Reading a nanobody interface on a bacterial chemotaxis protein, one change at a time

The target is a chemotaxis protein from Bacillota, shown here as a sequence that may be only one domain of it. The binder is a nanobody of 118 residues. Both are numbered sequentially along the chains shown.

Target sequence: MTKEDQAFLDRITAYINKKSINSDPNQRATATTSQQIDKLKPIFMKIANEDGCEISDVLVRYMDLSSQAAAEKAAREQADTVDLGSLLKM

Starting nanobody: QVQLVESGGGLVQAGGSLRLSCAASGSISRFFSMGWYRQAPGKERELVAAIILFIDRTYYADSVKGRFTISRDNAKNTVYLQMNSLKPEDTAVYYCAAKALIEPNPYWGQGTQVTVSS

Predicted starting complex, target first:
């Protein structure tokens, strides 16, 4: 994952944490993907405006990169010391 | 409090077929993606197949294209992996995973063993 990709993820993760979007276990258990997108729209709109792209482009990029990052982290945590982290697409 | 439960693993001879199931304890509409990963002893965990539920798009690792098919049944909150033309190289523990947009970590199942004998 590039430095630019990581900065993109870190920015959205910081927004989630600052707004406490994922702090309520009941909402995590019940919120649909569409409802989650609605909560993330402000940061998606800001990035899309800055980058000169559509909100949907930001959403797709976030889905791809967040899946890659989370799978790489989970592989390291579940694998023994002889396993290297894996690159996940999507 | 989501739980993912895999089933359908087992021992099968090369050239055979298995169908894995991953049942979620709640609605899969909360996940944008679900998929299947596998890990053999001493190897890295690798993505086998995934479905982006939100836009109904599928992905397959090159090693399984044409042999494996991922599908879903929204009414049963279940994702399937149909594995055909199995090879000894497909031997691994297969894990179901699900990812929500607002959570940093995926949810993982406990895994189900698939063993393909020659």
């Amino acid at each position: 994952m590039t430095k630019e990709d990581q900065a993109f993820l870190d920015r959205i993760t910081a927004y989630i944490n600052k707004k406490s979007i994922n702090s309520d276990p009941n909402q995590r258990a019940t919120a649909t993907t569409s409802q989650q997108i609605d909560k993330l729209k402000p940061i998606f709109m800001k990035i899309a405006n800055e980058d000169g792209c559509e909100i949907s482009d930001v959403l797709v990029r976030y889905m791809d990169l967040s899946s890659q990052a989370a799978a790489e982290k989970a592989a390291r945590e579940q694998a023994d010391t002889v396993d290297l982290g894996s690159l996940l697409k999507m | 409090q989501v739980q993912l439960v895999e089933s359908g693993g087992g021992l099968v001879q090369a050239g055979g077929s298995l169908r894995l199931s991953c049942a979620a304890s709640g609605s899969i509409s909360r996940f944008f993606s679900m998929g299947w990963y596998r890990q053999a002893p001493g190897k890295e965990r690798e993505l086998v197949a995934a479905i982006i539920l939100f836009i109904d798009r599928t992905y397959y690792a090159d090693s399984v294209k044409g042999r494996f098919t991922i599908s879903r049944d929204n009414a049963k909150n279940t994702v399937y992996l149909q594995m055909n033309s199995l090879k000894p190289e497909d031997t691994a523990v297969y894990y179901c995973a699900a990812k929500a947009l607002i959570e940093p970590n995926p949810y993982w199942g406990q895994g189900t063993q698939v063993t393909v004998s020659s």

The structures here, and the gains and losses in binding, are a computer model's predictions; nobody has measured them.

The site on the target is mostly helical. Its greasy part includes the target's I16, I37, L40, L59, Y62 and M63, with a run of small alanines (A70, A71, A74, A75) further along. A loop contributes I21 and N22, and the stretch from R28 to T33 offers small side chains and exposed backbone. In the starting model, the nanobody's CDR3 does much of the work: L101 and I102 sit among greasy target residues, and E103 forms a salt bridge with the target's R28. CDR1 lies along the R28 to T33 stretch, while F54 in CDR2 packs against T33 and I37. Each variant below alters the template, meaning the best design so far.

1. Problem: I52 in CDR2 has no steady contact with the target. What does an aromatic ring do there, in I52F? Solution: The variant ranks far worse than the template, which stays as it is. F52 only grazes the target's S67, and K99 of the binder loses its packing on A70. The larger ring probably costs more in fit than its faint new contact returns.

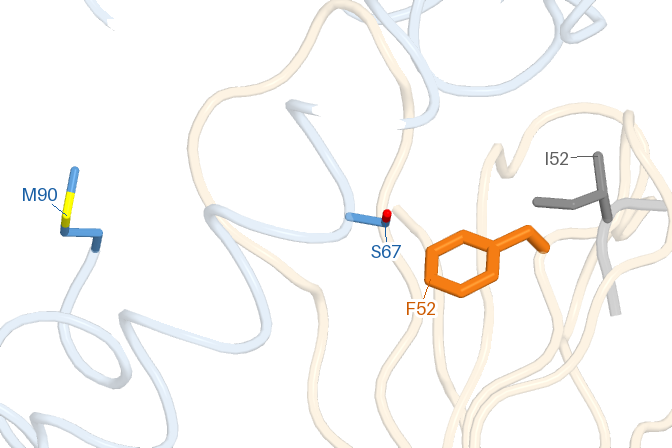
I52F in CDR2, with the old side chain in gray, the new one in orange and the target's S67 and M90 in blue. These views use one predicted model apiece and draw its polar contacts as dashes; the description keeps to bonds found in a majority of the models.

2. Problem: R30 in CDR1 uses its side chain to hydrogen-bond the backbone of the target's R28 and to pack on A29, while its own backbone bonds to Q36. Can a shorter polar residue serve, in R30N? Solution: The modelled interface deteriorates greatly, and the template is unchanged. N30 bonds to the backbone of A29 instead, packs on A31 and keeps the backbone bond to Q36, but the neighboring F32 loses its backbone bond to T33. The short polar side chain is likely a poor match for the alanines around it.

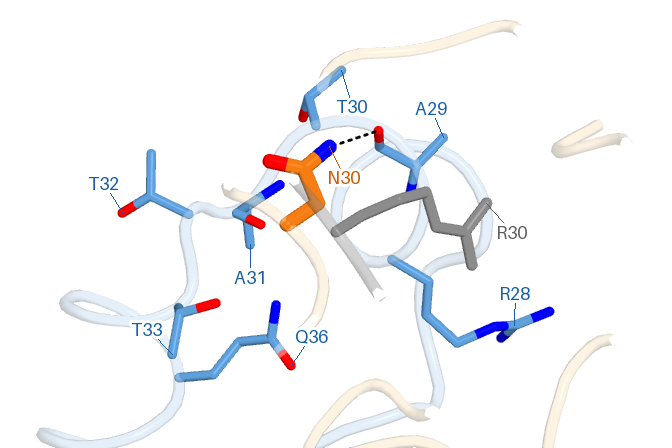
R30N in CDR1, beside the target's R28, A29, A31 and Q36.

3. Problem: L101 in CDR3 packs on the target's T33, Q36, I37, L59 and Y62, and its backbone bonds to Q36 and Y62. Does this pocket take a tyrosine, in L101Y? Solution: This variant scores far below the template, which is retained. The model does not place it reliably, so there are no new contacts to interpret. A plausible reason is that the bulkier ring with its polar hydroxyl does not fit where leucine did.

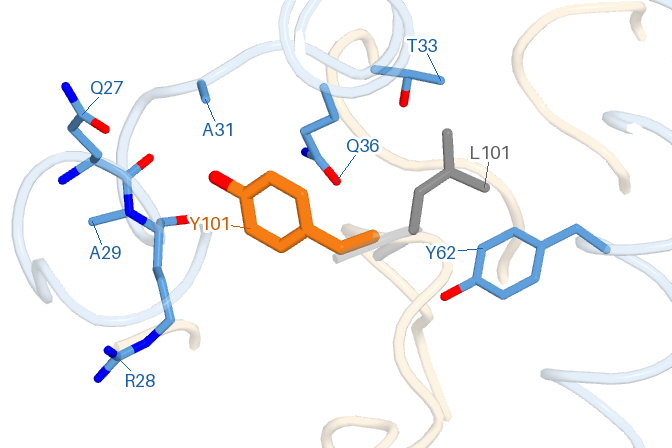
L101Y laid onto the earlier design's pose, near the target's T33, Q36 and Y62.

4. Problem: The same L101, with the same greasy neighbors and backbone bonds, can also be given a negative charge. What does L101E do? Solution: It is computed to be strongly unfavorable, so leucine remains. Again the model settles on no dependable arrangement. Burying a charge among I37, L59 and Y62 without a positive partner is probably costly.

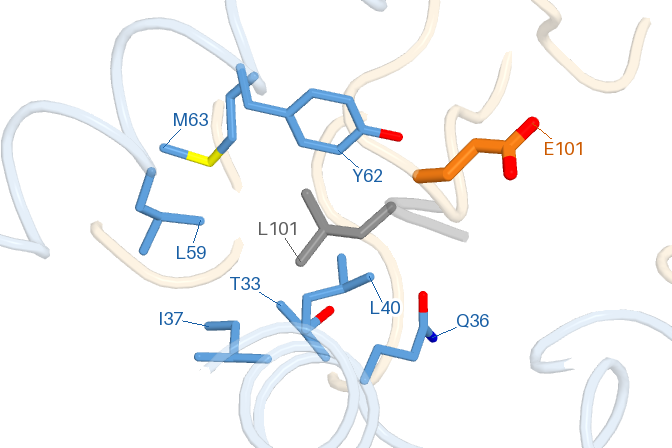
L101E laid onto the earlier design's pose, among the target's I37, L40, L59, Y62 and M63.

5. Problem: A100, next to L101 in CDR3, makes only slight contact with the target's Q36. What follows from adding a little bulk, in A100V? Solution: The variant is predicted to weaken binding greatly, and it is dropped. V100 still just brushes Q36, while K99 loses its packing on A70 and L101 loses its packing on T33. The added bulk may be nudging its neighbors out of place.

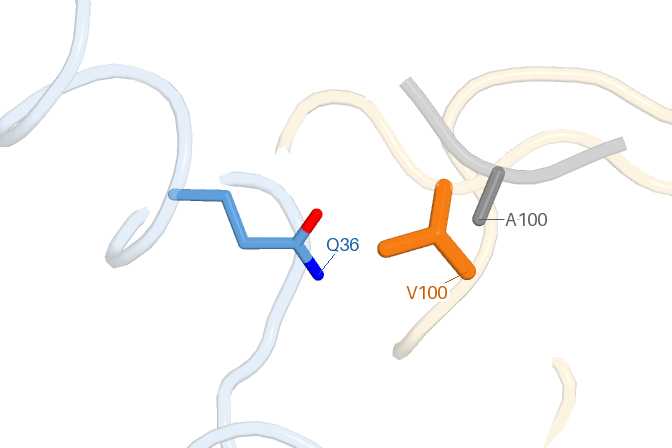
A100V in CDR3, with the target's Q36.

6. Problem: R30 returns, still bonded through its side chain to the backbone of the target's R28 and packed on A29. What happens if its charge is reversed, in R30D? Solution: R30D ranks far worse, and arginine stays for now. The model gives no trustworthy placement, so the contacts cannot explain the loss. Like asparagine, aspartate is short and polar, which probably suits the nearby alanines poorly.

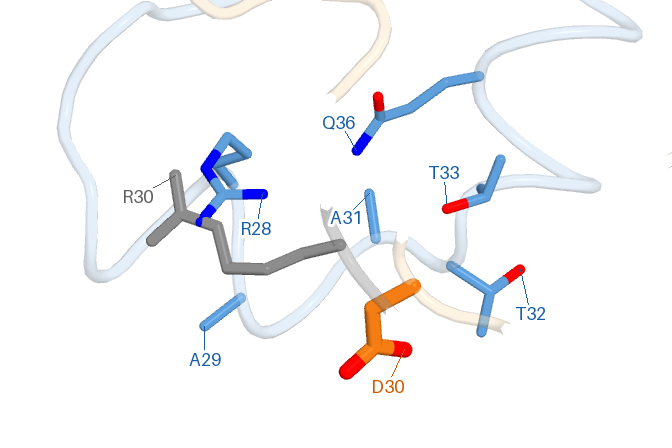
R30D in CDR1, near the target's R28, A29, A31 and Q36.

7. Problem: F31 in CDR1 is listed only for a backbone hydrogen bond to the target's T33. How does a larger aromatic behave, in F31W? Solution: The modelled interface deteriorates by a large margin, and the template holds. W31 is left with a faint touch on T33, although Y59 elsewhere in the binder gains a hydrogen bond to D64. The bigger side chain may disturb the backbone position that the T33 bond needs.

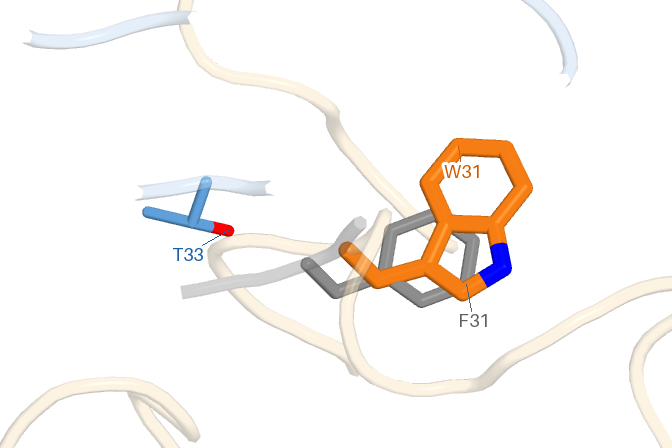
F31W in CDR1, with the target's T33.

8. Problem: I102 in CDR3 packs on the target's I21, N22, Q36 and L40, and its backbone bonds to N22 and Q36. Is a slightly smaller side chain enough, in I102V? Solution: This one scores below the template, a plain loss though not among the largest, and is set aside. V102 keeps all four packing partners but only the backbone bond to Q36, while L101 gains packing on M63. Valine's smaller size probably fills the site less well.

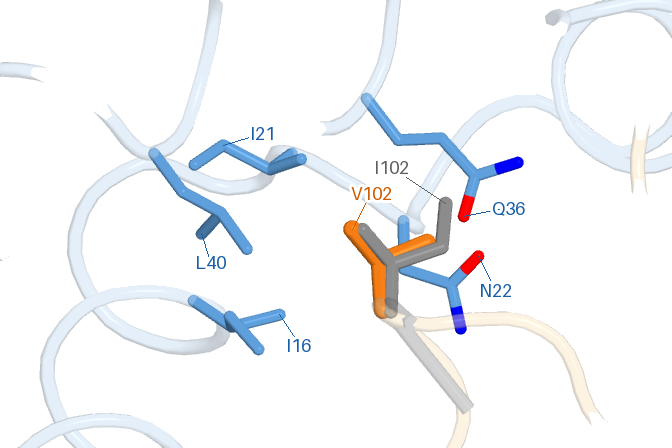
I102V in CDR3, around the target's I21, N22, Q36 and L40.

9. Problem: N105, late in CDR3, lightly touches the target's K73. Could an aromatic ring make more of this spot, in N105Y? Solution: The variant is computed to be highly unfavorable, and asparagine is kept. Y105 touches K73 no more firmly, and the whole binder shifts. K99 loses its packing on A70, E103 on R28 and W108 on A74. The ring is probably too large for the space available.

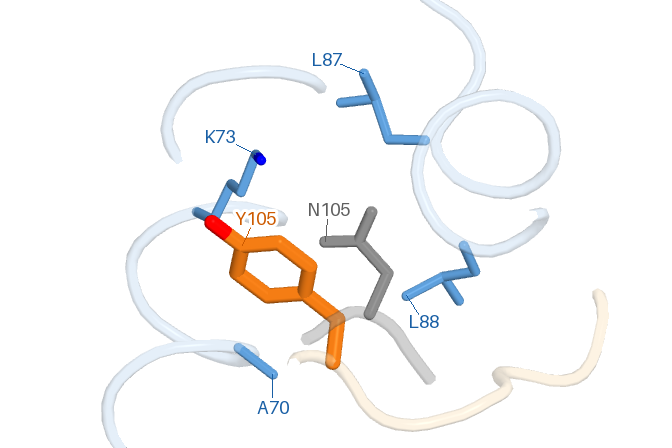
N105Y in CDR3, near the target's A70, K73, L87 and L88.

10. Problem: At R30, the side chain bonds to the backbone of the target's R28 and packs on A29, and the backbone bonds to Q36. What does a greasy, branched side chain do instead, in R30I? Solution: The variant ranks better and becomes the new template. I30 gives up the side-chain bond to R28 but packs on A29, T30 and A31, keeps the backbone bond to Q36, and V2 of the binder now packs on A29. A greasy side chain likely suits this alanine-lined patch.

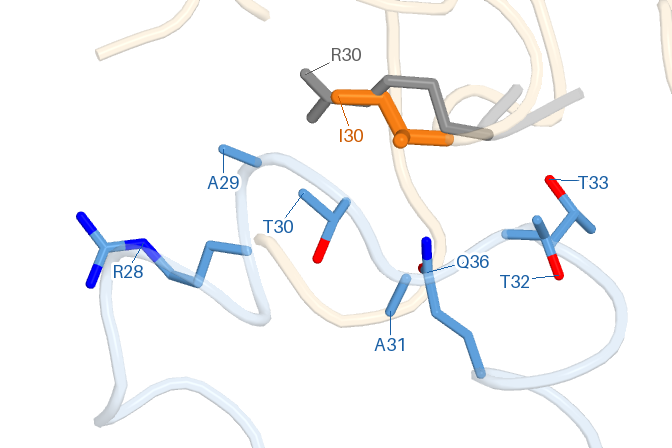
R30I in CDR1, beside the target's A29, T30, A31 and Q36.

11. Problem: With I30 in place, I102 still packs on the target's I21, N22, Q36 and L40 and bonds through its backbone to N22 and Q36. Does I102V fare differently in this setting? Solution: It again ranks worse, and isoleucine stays. V102 holds both backbone bonds but no longer packs on N22, while Q39 of the binder gains packing on Q78. As before, the likely reason is that valine is a little too small.

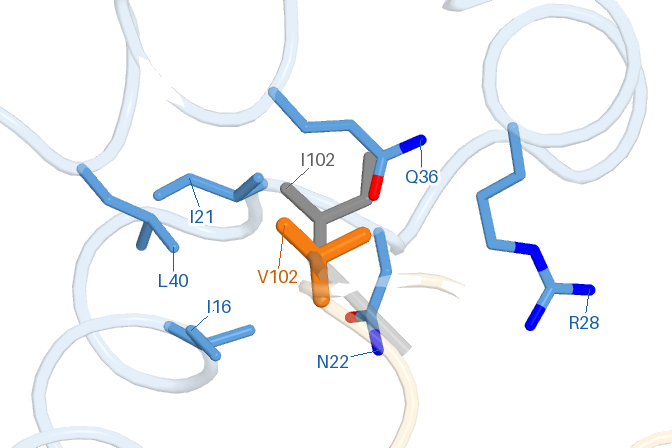
I102V on the updated template, around the target's I21, N22, Q36 and L40.

12. Problem: A97, at the base of CDR3, has no steady contact with the target. What does the largest side chain do there, in A97W? Solution: Binding is predicted to weaken greatly, and the template is unchanged. W97 finds no steady contact either, and the binder's pose shifts, even though L101 gains packing on M63. Such a large residue in place of a tiny one probably disturbs how the loop is supported.

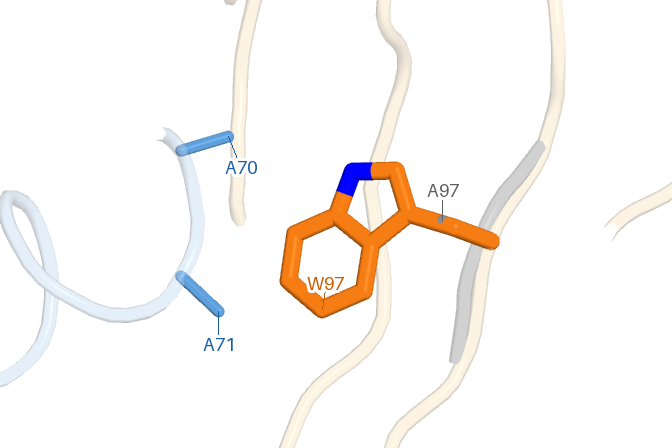
A97W in CDR3, with the old binder laid onto the new pose and the target's A70 and A71 drawn.

13. Problem: I30 now packs on the target's A29, T30 and A31, with its backbone bonded to Q36. Does it matter where the side chain branches, in I30L? Solution: The leucine variant scores below the template, so isoleucine is kept. L30 packs only on A29 and retains the backbone bond, while R45 of the binder gains packing on Q78. Leucine is just as greasy, so the difference probably lies in its shape.

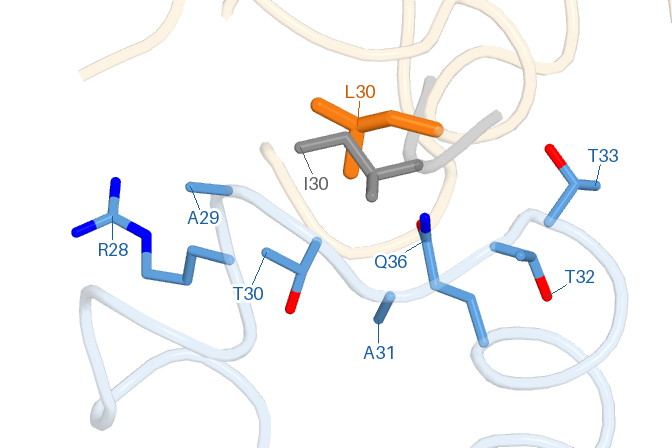
I30L in CDR1, beside the target's A29, T30, A31 and Q36.

14. Problem: I102 sits among the target's I21, N22, Q36 and L40, with backbone bonds to N22 and Q36. Can a much larger residue use this site, in I102Y? Solution: The modelled interface deteriorates sharply, and the change is rejected. Y102 keeps both backbone bonds and packs on I21, Q27, R28, A31, Q36 and K39, but no longer on N22 or L40. The pose shifts, bringing new contacts for F32 and Y37 while V2 and I30 lose their packing on A29, and I30 also loses A31. The ring is probably too big to sit where isoleucine did.

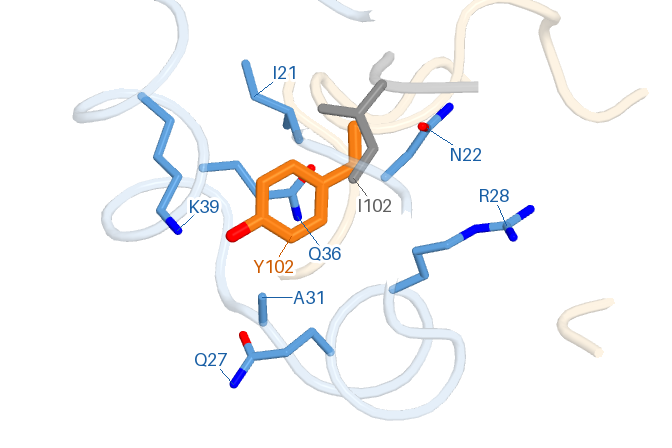
I102Y in CDR3, near the target's I21, Q27, R28, A31, Q36 and K39.

15. Problem: F32 in CDR1 packs on the target's M63. Will a flexible, greasy side chain do the same job, in F32M? Solution: It is computed to be unfavorable, and phenylalanine remains. M32 still packs on M63, and Q39, I52 and F54 pick up contacts with Q78, M63 and S34 respectively. Against that, V2 loses A29, and L101 loses T33 and L59. The flat aromatic ring may simply hold this spot better than a flexible chain.

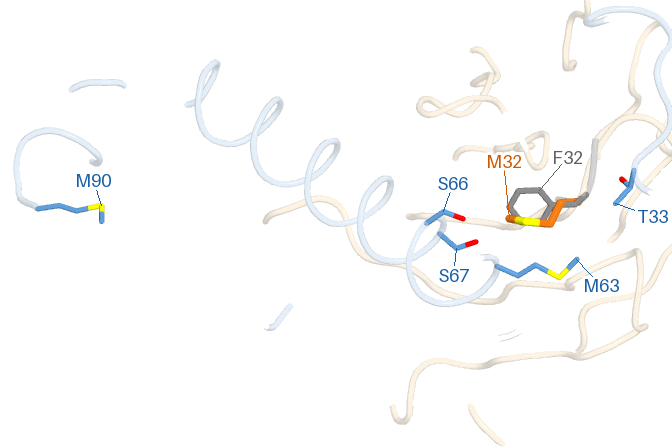
F32M in CDR1, near the target's T33, M63, S66 and S67.

16. Problem: K99 in CDR3 packs on the target's S66. What does a shorter, ring-shaped side chain do, in K99H? Solution: The variant ranks far worse, and lysine stays. H99 packs on both S66 and A70, which looks like a local gain, while L101 loses its packing on T33. These contacts do not account for so large a drop.

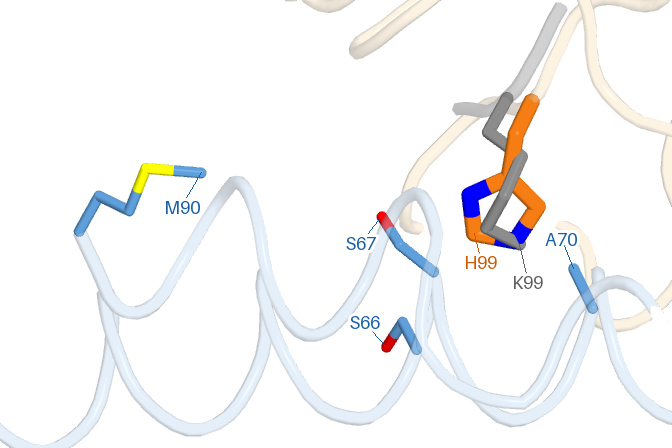
K99H in CDR3, with the target's S66, S67 and A70.

17. Problem: I52 in CDR2 still lacks a steady contact with the target. What does a small polar residue do there, in I52N? Solution: It ranks better than the template and is carried forward. N52 itself only brushes M63, while L101 gains packing on that same residue. The direct contact is too slight to explain the improvement, though a polar side chain may be more at ease in a spot that is not packed against the target.

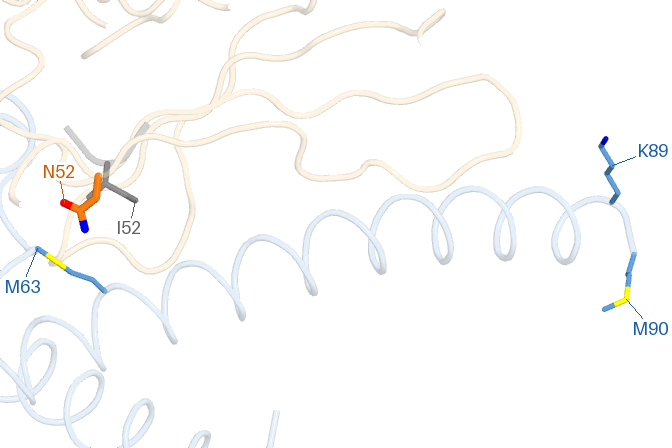
I52N in CDR2, with the target's M63, K89 and M90.

The best design overall carries two changes, R30I and I52N, and is predicted to bind far more strongly than the start.

Final nanobody: QVQLVESGGGLVQAGGSLRLSCAASGSISIFFSMGWYRQAPGKERELVAAINLFIDRTYYADSVKGRFTISRDNAKNTVYLQMNSLKPEDTAVYYCAAKALIEPNPYWGQGTQVTVSS

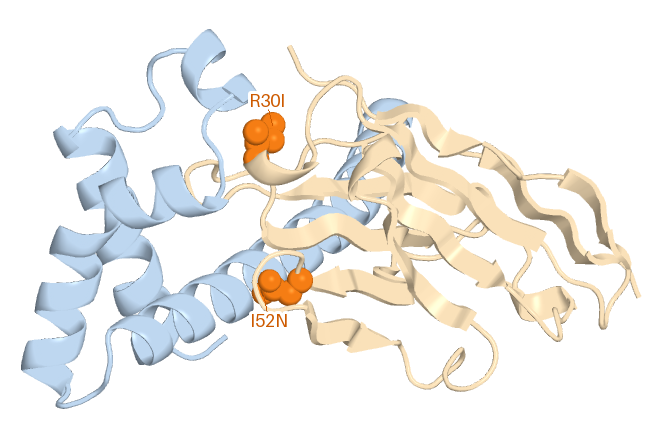
The whole final complex, with the target in pale blue, the nanobody in pale orange and the changed side chains as orange spheres.

What does this target want from a binder? The predictions favor a greasy CDR3 tip held at a precise size. L101 reaches Q36, I37, L59, Y62 and M63 on the target, and neither tyrosine nor glutamate is tolerated there. I102 fills the site around I21, N22, Q36 and L40; valine is worse in both settings tried, and tyrosine far worse.

Position 30 faces small residues, A29, T30 and A31, and isoleucine is the best of the side chains tried. Arginine is workable, leucine falls short of isoleucine, and the short polar pair, asparagine and aspartate, does badly. Nearby, the predictions favor aromatic F32 against M63, and F31 over a larger tryptophan.

Charge is useful where it has a partner. In the final model, E103 pairs with the target's R28 and R57 with D64, though neither binder residue was varied, so their worth is untested even by computation. K99 is favored over histidine for reasons the contacts leave open.

Position 52 prefers asparagine to isoleucine, and phenylalanine is far worse, but its contact is so faint that the cause remains uncertain. The clearest caution concerns bulk: larger side chains at A97, A100 and N105 all rank far worse, without gaining a firm contact of their own. On this target, the predictions favor keeping those supporting positions small and leaving the greasy contacts to L101, I102 and I30.